Our target is peptide deformylase: MALRKIVEQGEECLTKVCRPVEAFNRRLHDLLDDMAETLQNANGAGLAAPQVGVLRRACLVLDEKTEQYLELVNPVIIQQSGEQTGLEGCLSVPGKWGIVTRPNHVRVRAQDRNGKWFEVEGEGLTARAFCHEIEHLDGHLYTEHIDHFLTEEELRDYLEAEEQEAE

Our starting binder is a nanobody: QVQLVESGGGMVQPGGSLRLSCAASGFTLGYNLMSWVRRAPGKGPEWVSTIFSDGGSTSYADSVKGRFTISRDNAKNTLYLQMNSLKPEDTALYYCATFGAGPDGFKRHWGQGTQVTVSS

Predicted complex (target, then binder):
């Protein structure tokens, strides 16, 4: 396992559509293991393969209920409902945040690292992460969903409100 | 395992100074939005200051602006809060937090806190 460099906005690989994973081999397993170490070291909630320079349809999403990374190979959103509006950031767009509306509940069909299909549901942050990471596989950044990056003052106001709700 | 451990609190007279530390382990602090938050007796949490993941941009609550300075040392994976010109109103439990934001964002973690008491 090794840390991989997280590519940043402006890099061409973040704008390309990733190809499906067809071989469920050691190379895929090493990629997933490296992505997990990279995501853990960044203390992030999700990471997509193009963010480490690999144009394959694979991503990780933190399942907050189990505190485990879901390994999603060839993922597809098959059902979504509800709405949530909240702060969103990206490891590939460091130091910037915006307000994004996403479905509140999402069901994903994906393959595990061995190519076996499964379905998983998530809500809240996990649902947001599903949408965010799968959009990366299609060459899209969350910045496409915002009017602007938050200013220092706007972020301050948001953080103050979040602290009051968290108690 | 992700941990945030605060230190540097204590008792100090009005006008005094303290420097708080927050040692991070289990992740690289520089990737995260890091904040100081305080809780005074009988009150809810109050945001104090934030340092952003790149460039070192900082933000402060109006009540501490000009007196407090947030900083970080990436080599030590440690966040700091330099507190000058302390007032009795600054008495609180101070803790550091990752301030979680979206799906590639940051998982929310809290320290245990360090007590600051400003009194004559």
């Amino acid at each position: 396992m090794a840390l991989r460099k997280i590519v940043e906005q402006g890099e061409e690989c973040l704008t390309k559509v990733c190809r499906p994973v067809e071989a469920f081999n050691r190379r895929l397993h090493d990629l997933l293991d490296d992505m997990a170490e990279t995501l853990q070291n960044a203390n992030g909630a999700g990471l997509a393969a193009p963010q480490v320079g690999v144009l394959r349809r694979a991503c990780l999403v933190l399942d907050e209920k189990t505190e485990q990374y879901l390994e999603l190979v060839n993922p597809v959103i098959i059902q979504q409902s509800g709405e949530q509006t909240g702060l969103e950031g990206c490891l590939s767009v460091p130091g910037k945040w915006g307000i994004v509306t996403r479905p509140n509940h999402v069901r994903v069909r994906a393959q595990d690292r061995n190519g076996k299909w499964f379905e998983v549901e998530g809500e809240g942050l996990t649902a947001r992460a599903f949408c965010h990471e799968i959009e990366h596989l299609d060459g899209h950044l969350y910045t496409e969903h915002i009017d602007h990056f938050l200013t220092e003052e706007e972020l301050r106001d948001y953080l103050e409100a979040e602290e009051q709700e968290a108690e | 395992q992700v941990q945030l451990v605060e230190s540097g609190g204590g008792m100090v007279q009005p006008g005094g100074s303290l420097r708080l530390s927050c040692a991070a382990s289990g992740f690289t602090l520089g990737y995260n939005l890091m904040s100081w938050v305080r809780r005074a007796p009988g009150k809810g949490p109050e945001w104090v200051s934030t340092i952003f993941s790149d460039g070192g941009s900082t933000s402060y609550a109006d009540s501490v602006k000009g007196r407090f300075t947030i900083s970080r040392d990436n080599a030590k994976n440690t966040l700091y809060l330099q507190m000058n010109s302390l007032k009795p109103e600054d008495t609180a439990l101070y803790y550091c937090a990752t301030f979680g934001a979206g799906p590639d964002g940051f998982k929310r973690h809290w320290g245990q806190g360090t007590q600051v008491t400003v009194s004559s």

Let's begin with the site. The binder's CDR3 loop reaches into a pocket lined by target residues E88, C90, H132 and E133. CDR1 lies along target N41 to N43, CDR2 sits by target G95 and W97, and the framework meets the target helix running from E152 to Q164. Numbering is sequential along each chain and follows no antibody scheme.

Each step changes the current lead, meaning the best design so far. All structures and binding outcomes here are computer predictions, not measurements.

## Step 1: A101S

We start in CDR3, where the binder's A101 rests against target L87. Following A101S, predicted affinity stays about level with the starting design.

The serine leaves L87 and only grazes target N43, G44 and A45. That small hydrophobic contact seems dispensable here, but the hydroxyl finds no firm partner. We keep alanine.

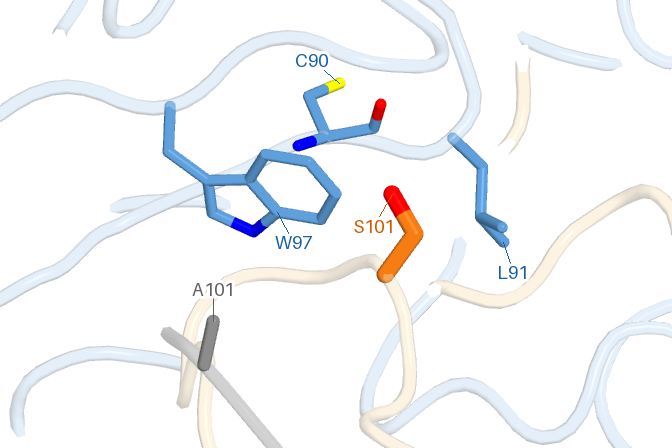
A101S, with the old binder laid onto the new pose, shows the old side chain in gray, the new one in orange, and target C90, L91 and W97 in blue. Here and below, any dashes link polar atoms that lie close in one sampled model; the discussion ignores those that don't recur across predictions.

## Step 2: S53R

In CDR2, S53 hydrogen-bonds to the backbone of target G95. We assess S53R, and its computed binding is on par with the current lead's.

Arginine gives up that bond and leans on target P94, while the binder's V37 loses target E163. The trade is probably an even one, and serine stays.

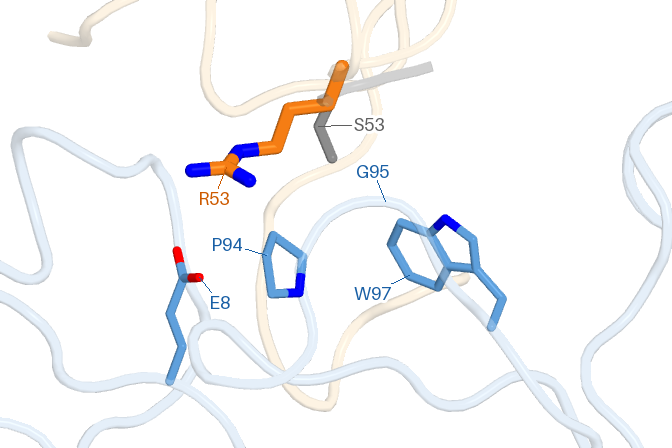
S53R is shown with target E8, P94, G95 and W97.

## Step 3: T58E

Also in CDR2, T58 just brushes target E152. For T58E, the predicted outcome is essentially no change in affinity.

Glutamate makes the same glancing contact, presumably too peripheral for the like charges to matter. The current lead stands.

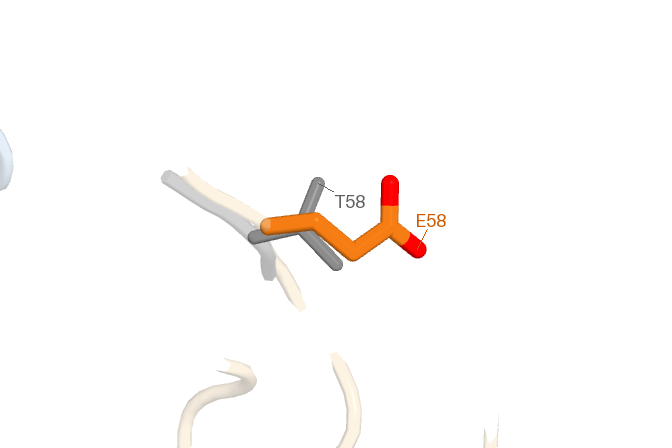
T58E is shown with no target residue near enough to draw.

## Step 4: F99R and P103V

Now we pair changes in CDR3. F99 lies against target L159 and E163, and P103 against target E88, R128, A129 and H132. The binder bearing F99R and P103V is predicted to stick about as well as the current lead.

R99 forms a salt bridge with target E162, and V103 adds contact with target L125. Charge pairing may offset the lost aromatic packing, but we cannot separate the changes. Neither is kept.

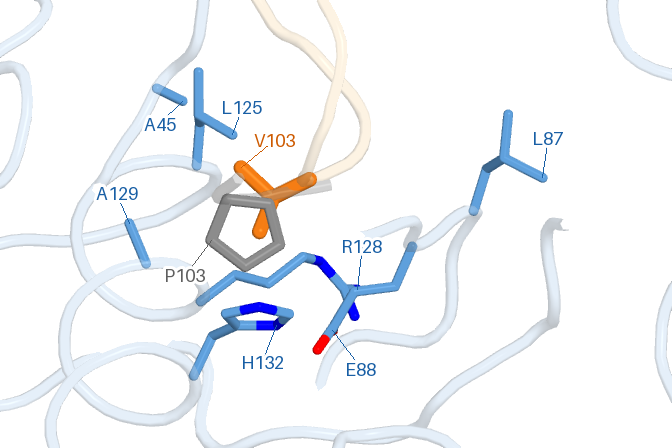
P103V is shown among target E88, L125, R128, A129 and H132.

## Step 5: L33T and K107V

L33 in CDR1 touches target W97. K107 in CDR3 hydrogen-bonds through its backbone to target N43 and lies against N43 and L62. Once L33T and K107V are in the sequence, expected affinity is higher.

T33 still touches W97, and V107 keeps the backbone bonds while settling against target A45. The binder's F99 also gains target L87 and L155. The shorter side chains may let the loops seat more closely. Both changes go forward and share the credit.

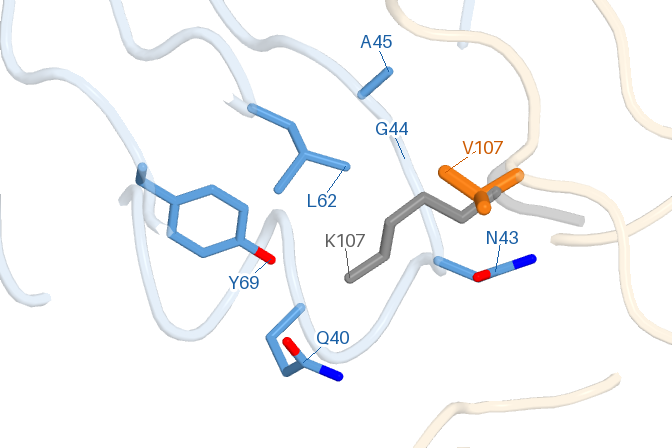
K107V is shown with target N43, G44, A45 and L62.

## Step 6: P103A and F106S

In the current lead, P103 retains its pocket contacts and makes backbone hydrogen bonds with target A45 and G46. Nearby, the binder's F106 covers target L91 and W97. For this binder, P103A with F106S helps predicted binding.

A103 touches target E88, R128 and H132, while S106 hardly reaches target N43. Their neighbours gain hydrogen bonds to the target backbone, G102 with G89 and D104 with L91. Removing bulk plausibly lets CDR3 fit better, though either change could be responsible. We keep both.

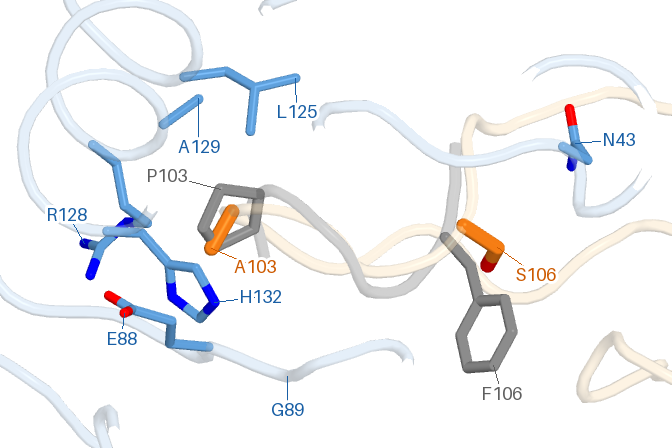
P103A and F106S are shown with target N43, E88, G89, R128 and H132.

## Step 7: S53P

We return to the binder's S53 and its hydrogen bond to target G95. Following S53P, modelled affinity is roughly maintained.

Proline loses the bond and only skims G95. As with arginine, this suggests that the bond contributes little. The current lead keeps serine.

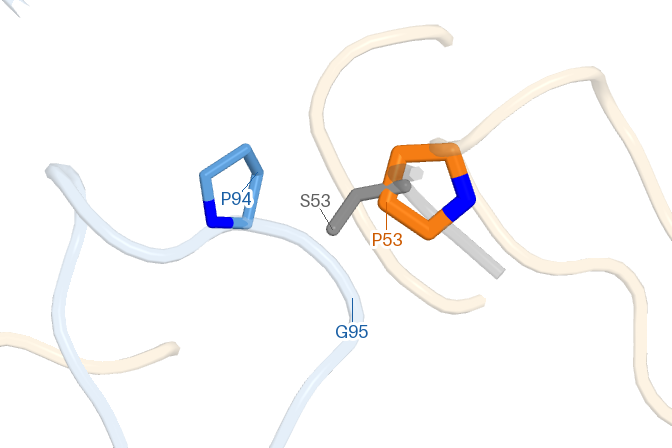
S53P is shown beside target P94 and G95.

## Step 8: S106N

S106 in CDR3 has only a faint contact with target N43. The variant assessed here is S106N, and its predicted binding is stronger than the current lead's.

Asparagine hydrogen-bonds to the backbone of target A42 and N43, and the binder's N32 gains packing against N43. The amide probably spans a gap that serine is too short to cross. N106 joins the current lead.

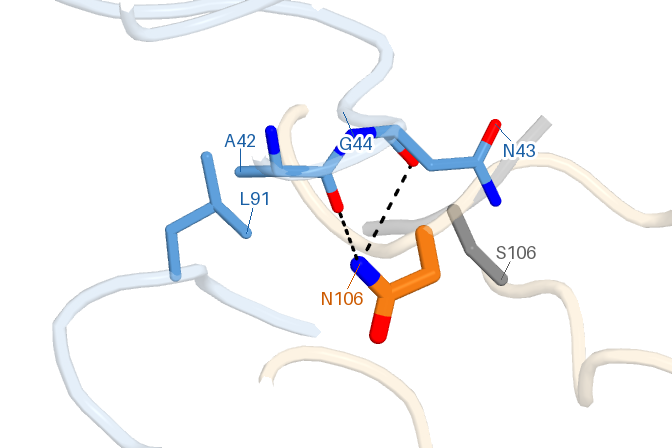
S106N is shown with target A42, N43, G44 and L91.

## Step 9: F99Y and N106S

The binder's F99 now sits in a hydrophobic patch of target L87, W97, L155 and L159, while N106 holds the target backbone at A42 and N43. For F99Y with N106S, the predicted outcome is a loss of affinity.

Y99 retains only L159, and S106 has no lasting contact. Undoing the previous step is a likely cause, although tyrosine may contribute. We keep neither.

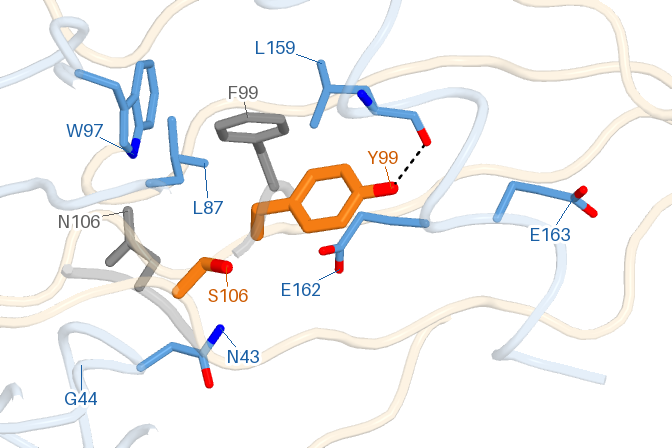
F99Y and N106S are shown with target N43, L87, W97 and L159.

## Step 10: T28S and F99Y

T28 in CDR1 hydrogen-bonds to target N41 through both backbone and side chain, and F99 occupies its hydrophobic patch. With T28S and F99Y, the binder is expected to stick about as well as the current lead.

S28 keeps just the backbone bond. Y99 loses target L87 but holds W97, L155 and L159. Tyrosine therefore seems tolerable in this setting, without offering an advantage. The current lead stays.

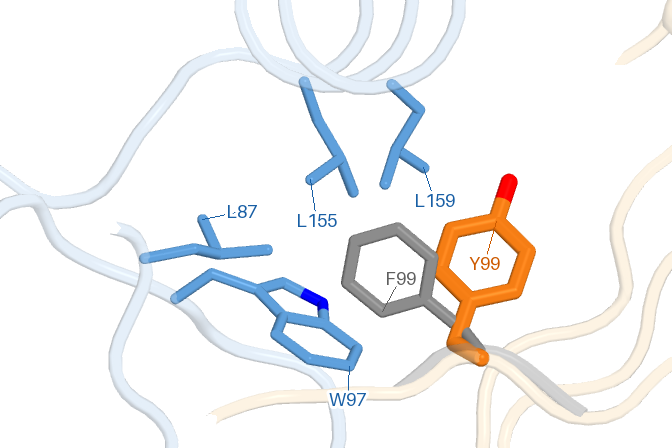
F99Y is shown against target L87, W97, L155 and L159.

## Step 11: S53E and A101G

The binder's S53 bonds to target G95, and its A101 rests on target L87. Once S53E and A101G are in place, predicted affinity is lower.

E53 preserves the bond and lies against target P94 and G95. G101 scarcely meets target L87 and W97, and the binder's N106 loses its bond to target N43. Since position 53 has tolerated other residues, glycine loosening CDR3 is a plausible cause, but it is not tested alone. Both changes are dropped.

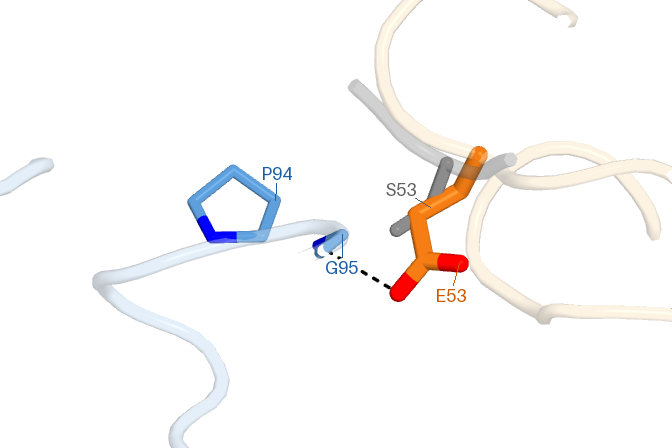
S53E is shown next to target P94 and G95.

## Step 12: T33L and F99Y

The binder's T33 and F99 both touch target W97, with F99 spanning the surrounding patch. Together, T33L and F99Y greatly hinder predicted binding.

L33 extends to target L155. Y99 loses L87, W97 and L155, keeping L159 and hydrogen-bonding to target E163. Because tyrosine is tolerated in step 10, we can suspect that the larger leucine crowds the ring out of the patch. We stay with T33 and F99.

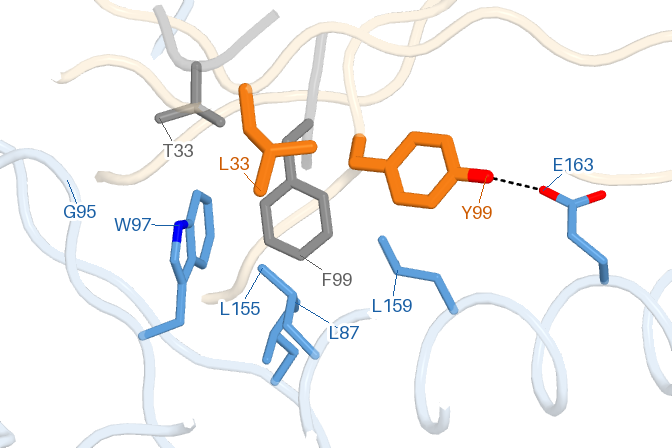
T33L and F99Y are shown with target L87, W97, L155, L159 and E163.

## Step 13: G102K and A103I

In CDR3, G102 pairs its backbone with target L87 and G89, and A103 fits against target E88, R128 and H132. Following G102K and A103I, computed affinity falls far below the current lead's.

K102 loses that pairing and merely grazes target E64 and L125. I103 shifts onto target L87, E88 and L125, and the binder's D104 loses its bond to target Q51. This turn probably lacks room for so much bulk. Neither change survives.

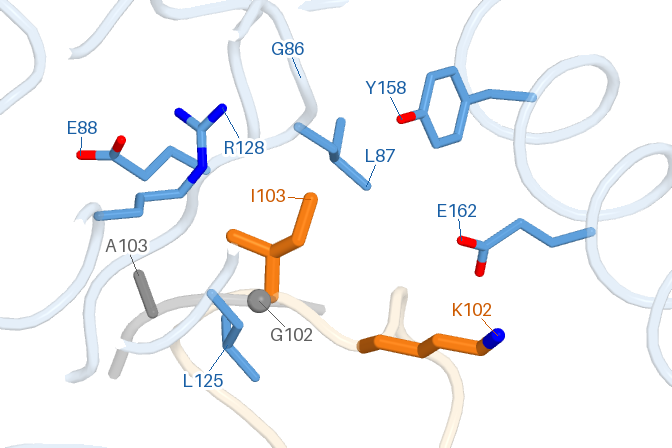
G102K and A103I are shown with target L87, E88, L125 and R128, with the old binder laid onto the new pose.

## Step 14: F99Y and N106H

Again we take F99, on the hydrophobic patch, and N106, bonded to target A42 and N43. This time we assess F99Y with N106H, and modelled binding is weaker than the current lead's.

H106 bonds to A42 but not N43. Y99 has the same contacts as in step 10, which points toward histidine, whose rigid ring may fit this backbone less well than an amide. The current lead is unchanged.

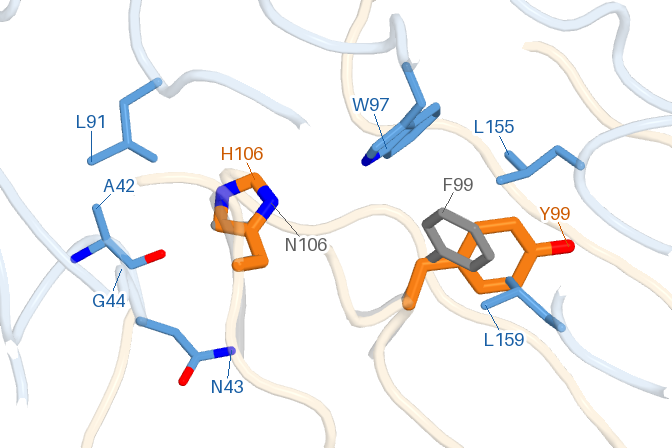
F99Y and N106H are shown with target A42, N43, W97, L155 and L159.

## Step 15: S53Q and D104S

S53 bonds to target G95. Down in the pocket, the binder's D104 hydrogen-bonds to target Q51, H132, H136 and the L91 backbone, and touches G46, C90 and E133. For S53Q with D104S, the prediction is reduced affinity.

Q53 leans on target P94. S104 keeps only packing against H132, and the binder's G102 loses its bond to target G89. Serine is probably too short to sustain the polar network, though the pair leaves that unproven. Neither goes forward.

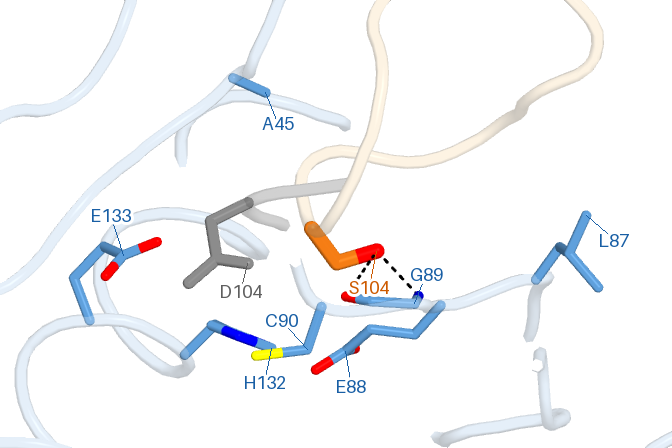
D104S is shown with target G89, C90, H132 and E133.

## Step 16: N32F and F99L

N32 in CDR1 hydrogen-bonds to target N43 and the A42 backbone, while F99 fills the hydrophobic patch. The binder bearing N32F and F99L is predicted to stick far worse than the current lead.

No reliable bound structure emerges, so contacts cannot explain this result. On chemistry alone, phenylalanine cannot replace an amide's hydrogen bonds, and leucine offers less surface than a ring. We discard both.

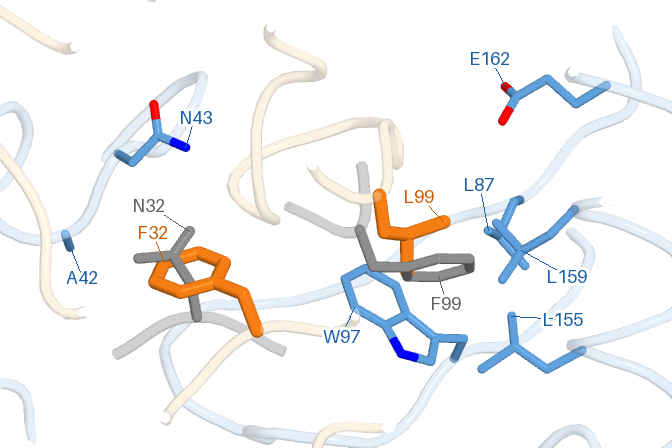
N32F and F99L are shown with target A42, N43, L87, W97 and L159.

## Step 17: A103V

Here we change only the binder's A103, which lies against target E88, R128 and H132. Once A103V is in the sequence, expected affinity is much lower.

Valine touches more of the target, adding L125 and A129, yet the binder's G102 loses its backbone bond to target G89. The branched side chain may wedge the loop out of position. That would also fit step 4, where valine replaces proline in a loop that has yet to gain this bond. Alanine stays.

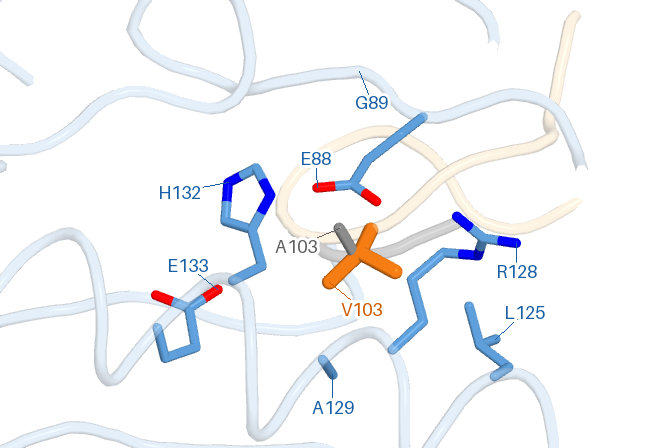
A103V is shown among target E88, G89, L125, R128, A129 and H132.

## Step 18: D104R

The binder's D104 holds its hydrogen-bond network close to target E133, another negative charge. For this binder, D104R is predicted to be about neutral for binding.

Arginine forms a salt bridge with E133 and hydrogen-bonds to target H132 and, backbone to backbone, G89. Meanwhile the binder's G102 loses its bonds to target L87 and G89. Better charge pairing seems to balance a disturbed loop, and we retain aspartate.

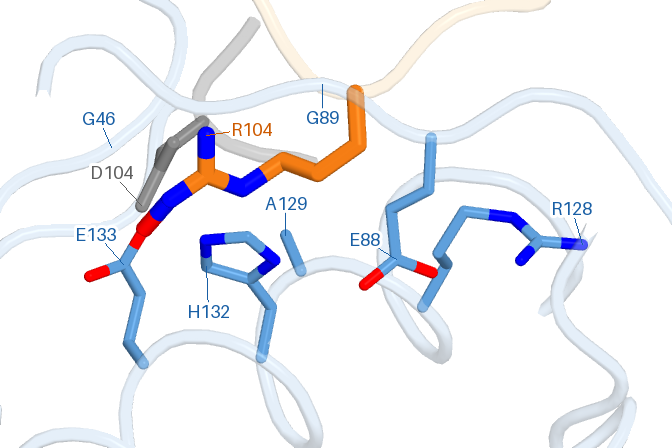
D104R is shown with target G89, R128, H132 and E133, with the old binder laid onto the new pose.

## What the predictions favor

The best design carries L33T, P103A, F106N and K107V. Its predicted binding is far better than the starting design's, with moderate confidence in the modelled interface.

Here is its sequence: QVQLVESGGGMVQPGGSLRLSCAASGFTLGYNTMSWVRRAPGKGPEWVSTIFSDGGSTSYADSVKGRFTISRDNAKNTLYLQMNSLKPEDTALYYCATFGAGADGNVRHWGQGTQVTVSS

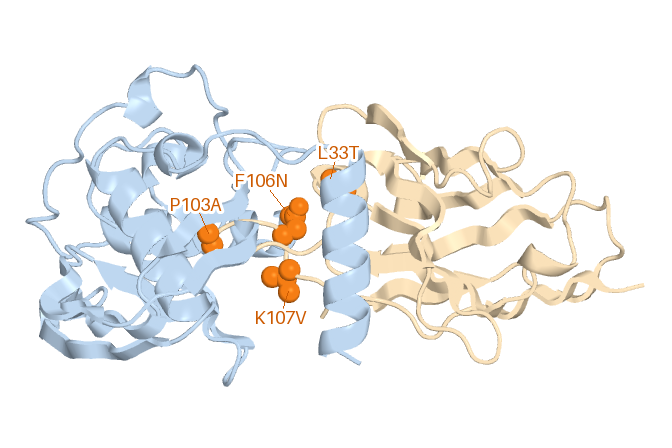
The whole final complex shows the target in pale blue and the binder in pale orange, with side chains that differ from the start as orange spheres.

So what does this target want? The predictions favor a compact CDR3 turn, with G102 and A103 leaving room for backbone pairing with target L87 and G89. Position 104 appears to need a side chain that engages the polar pocket, and aspartate and arginine do about equally well.

Along target A42 and N43, they favor asparagine at binder position 106, alongside the hydrogen bonds of N32 and the V107 backbone. On the target patch of L87, W97, L155 and L159, they favor phenylalanine at 99 with a small neighbour, threonine, at 33, although that evidence comes from paired changes. Binder positions 53 and 58 look permissive.

The clearest thing to avoid is replacing A103 with a branched side chain. Paired changes also caution against bulk at 33 or 102, glycine at 101, serine at 104, and giving up N32 and F99 together. In these predictions, a larger side chain is a poor trade if it pulls CDR3 away from the target's backbone without forming good polar contacts of its own.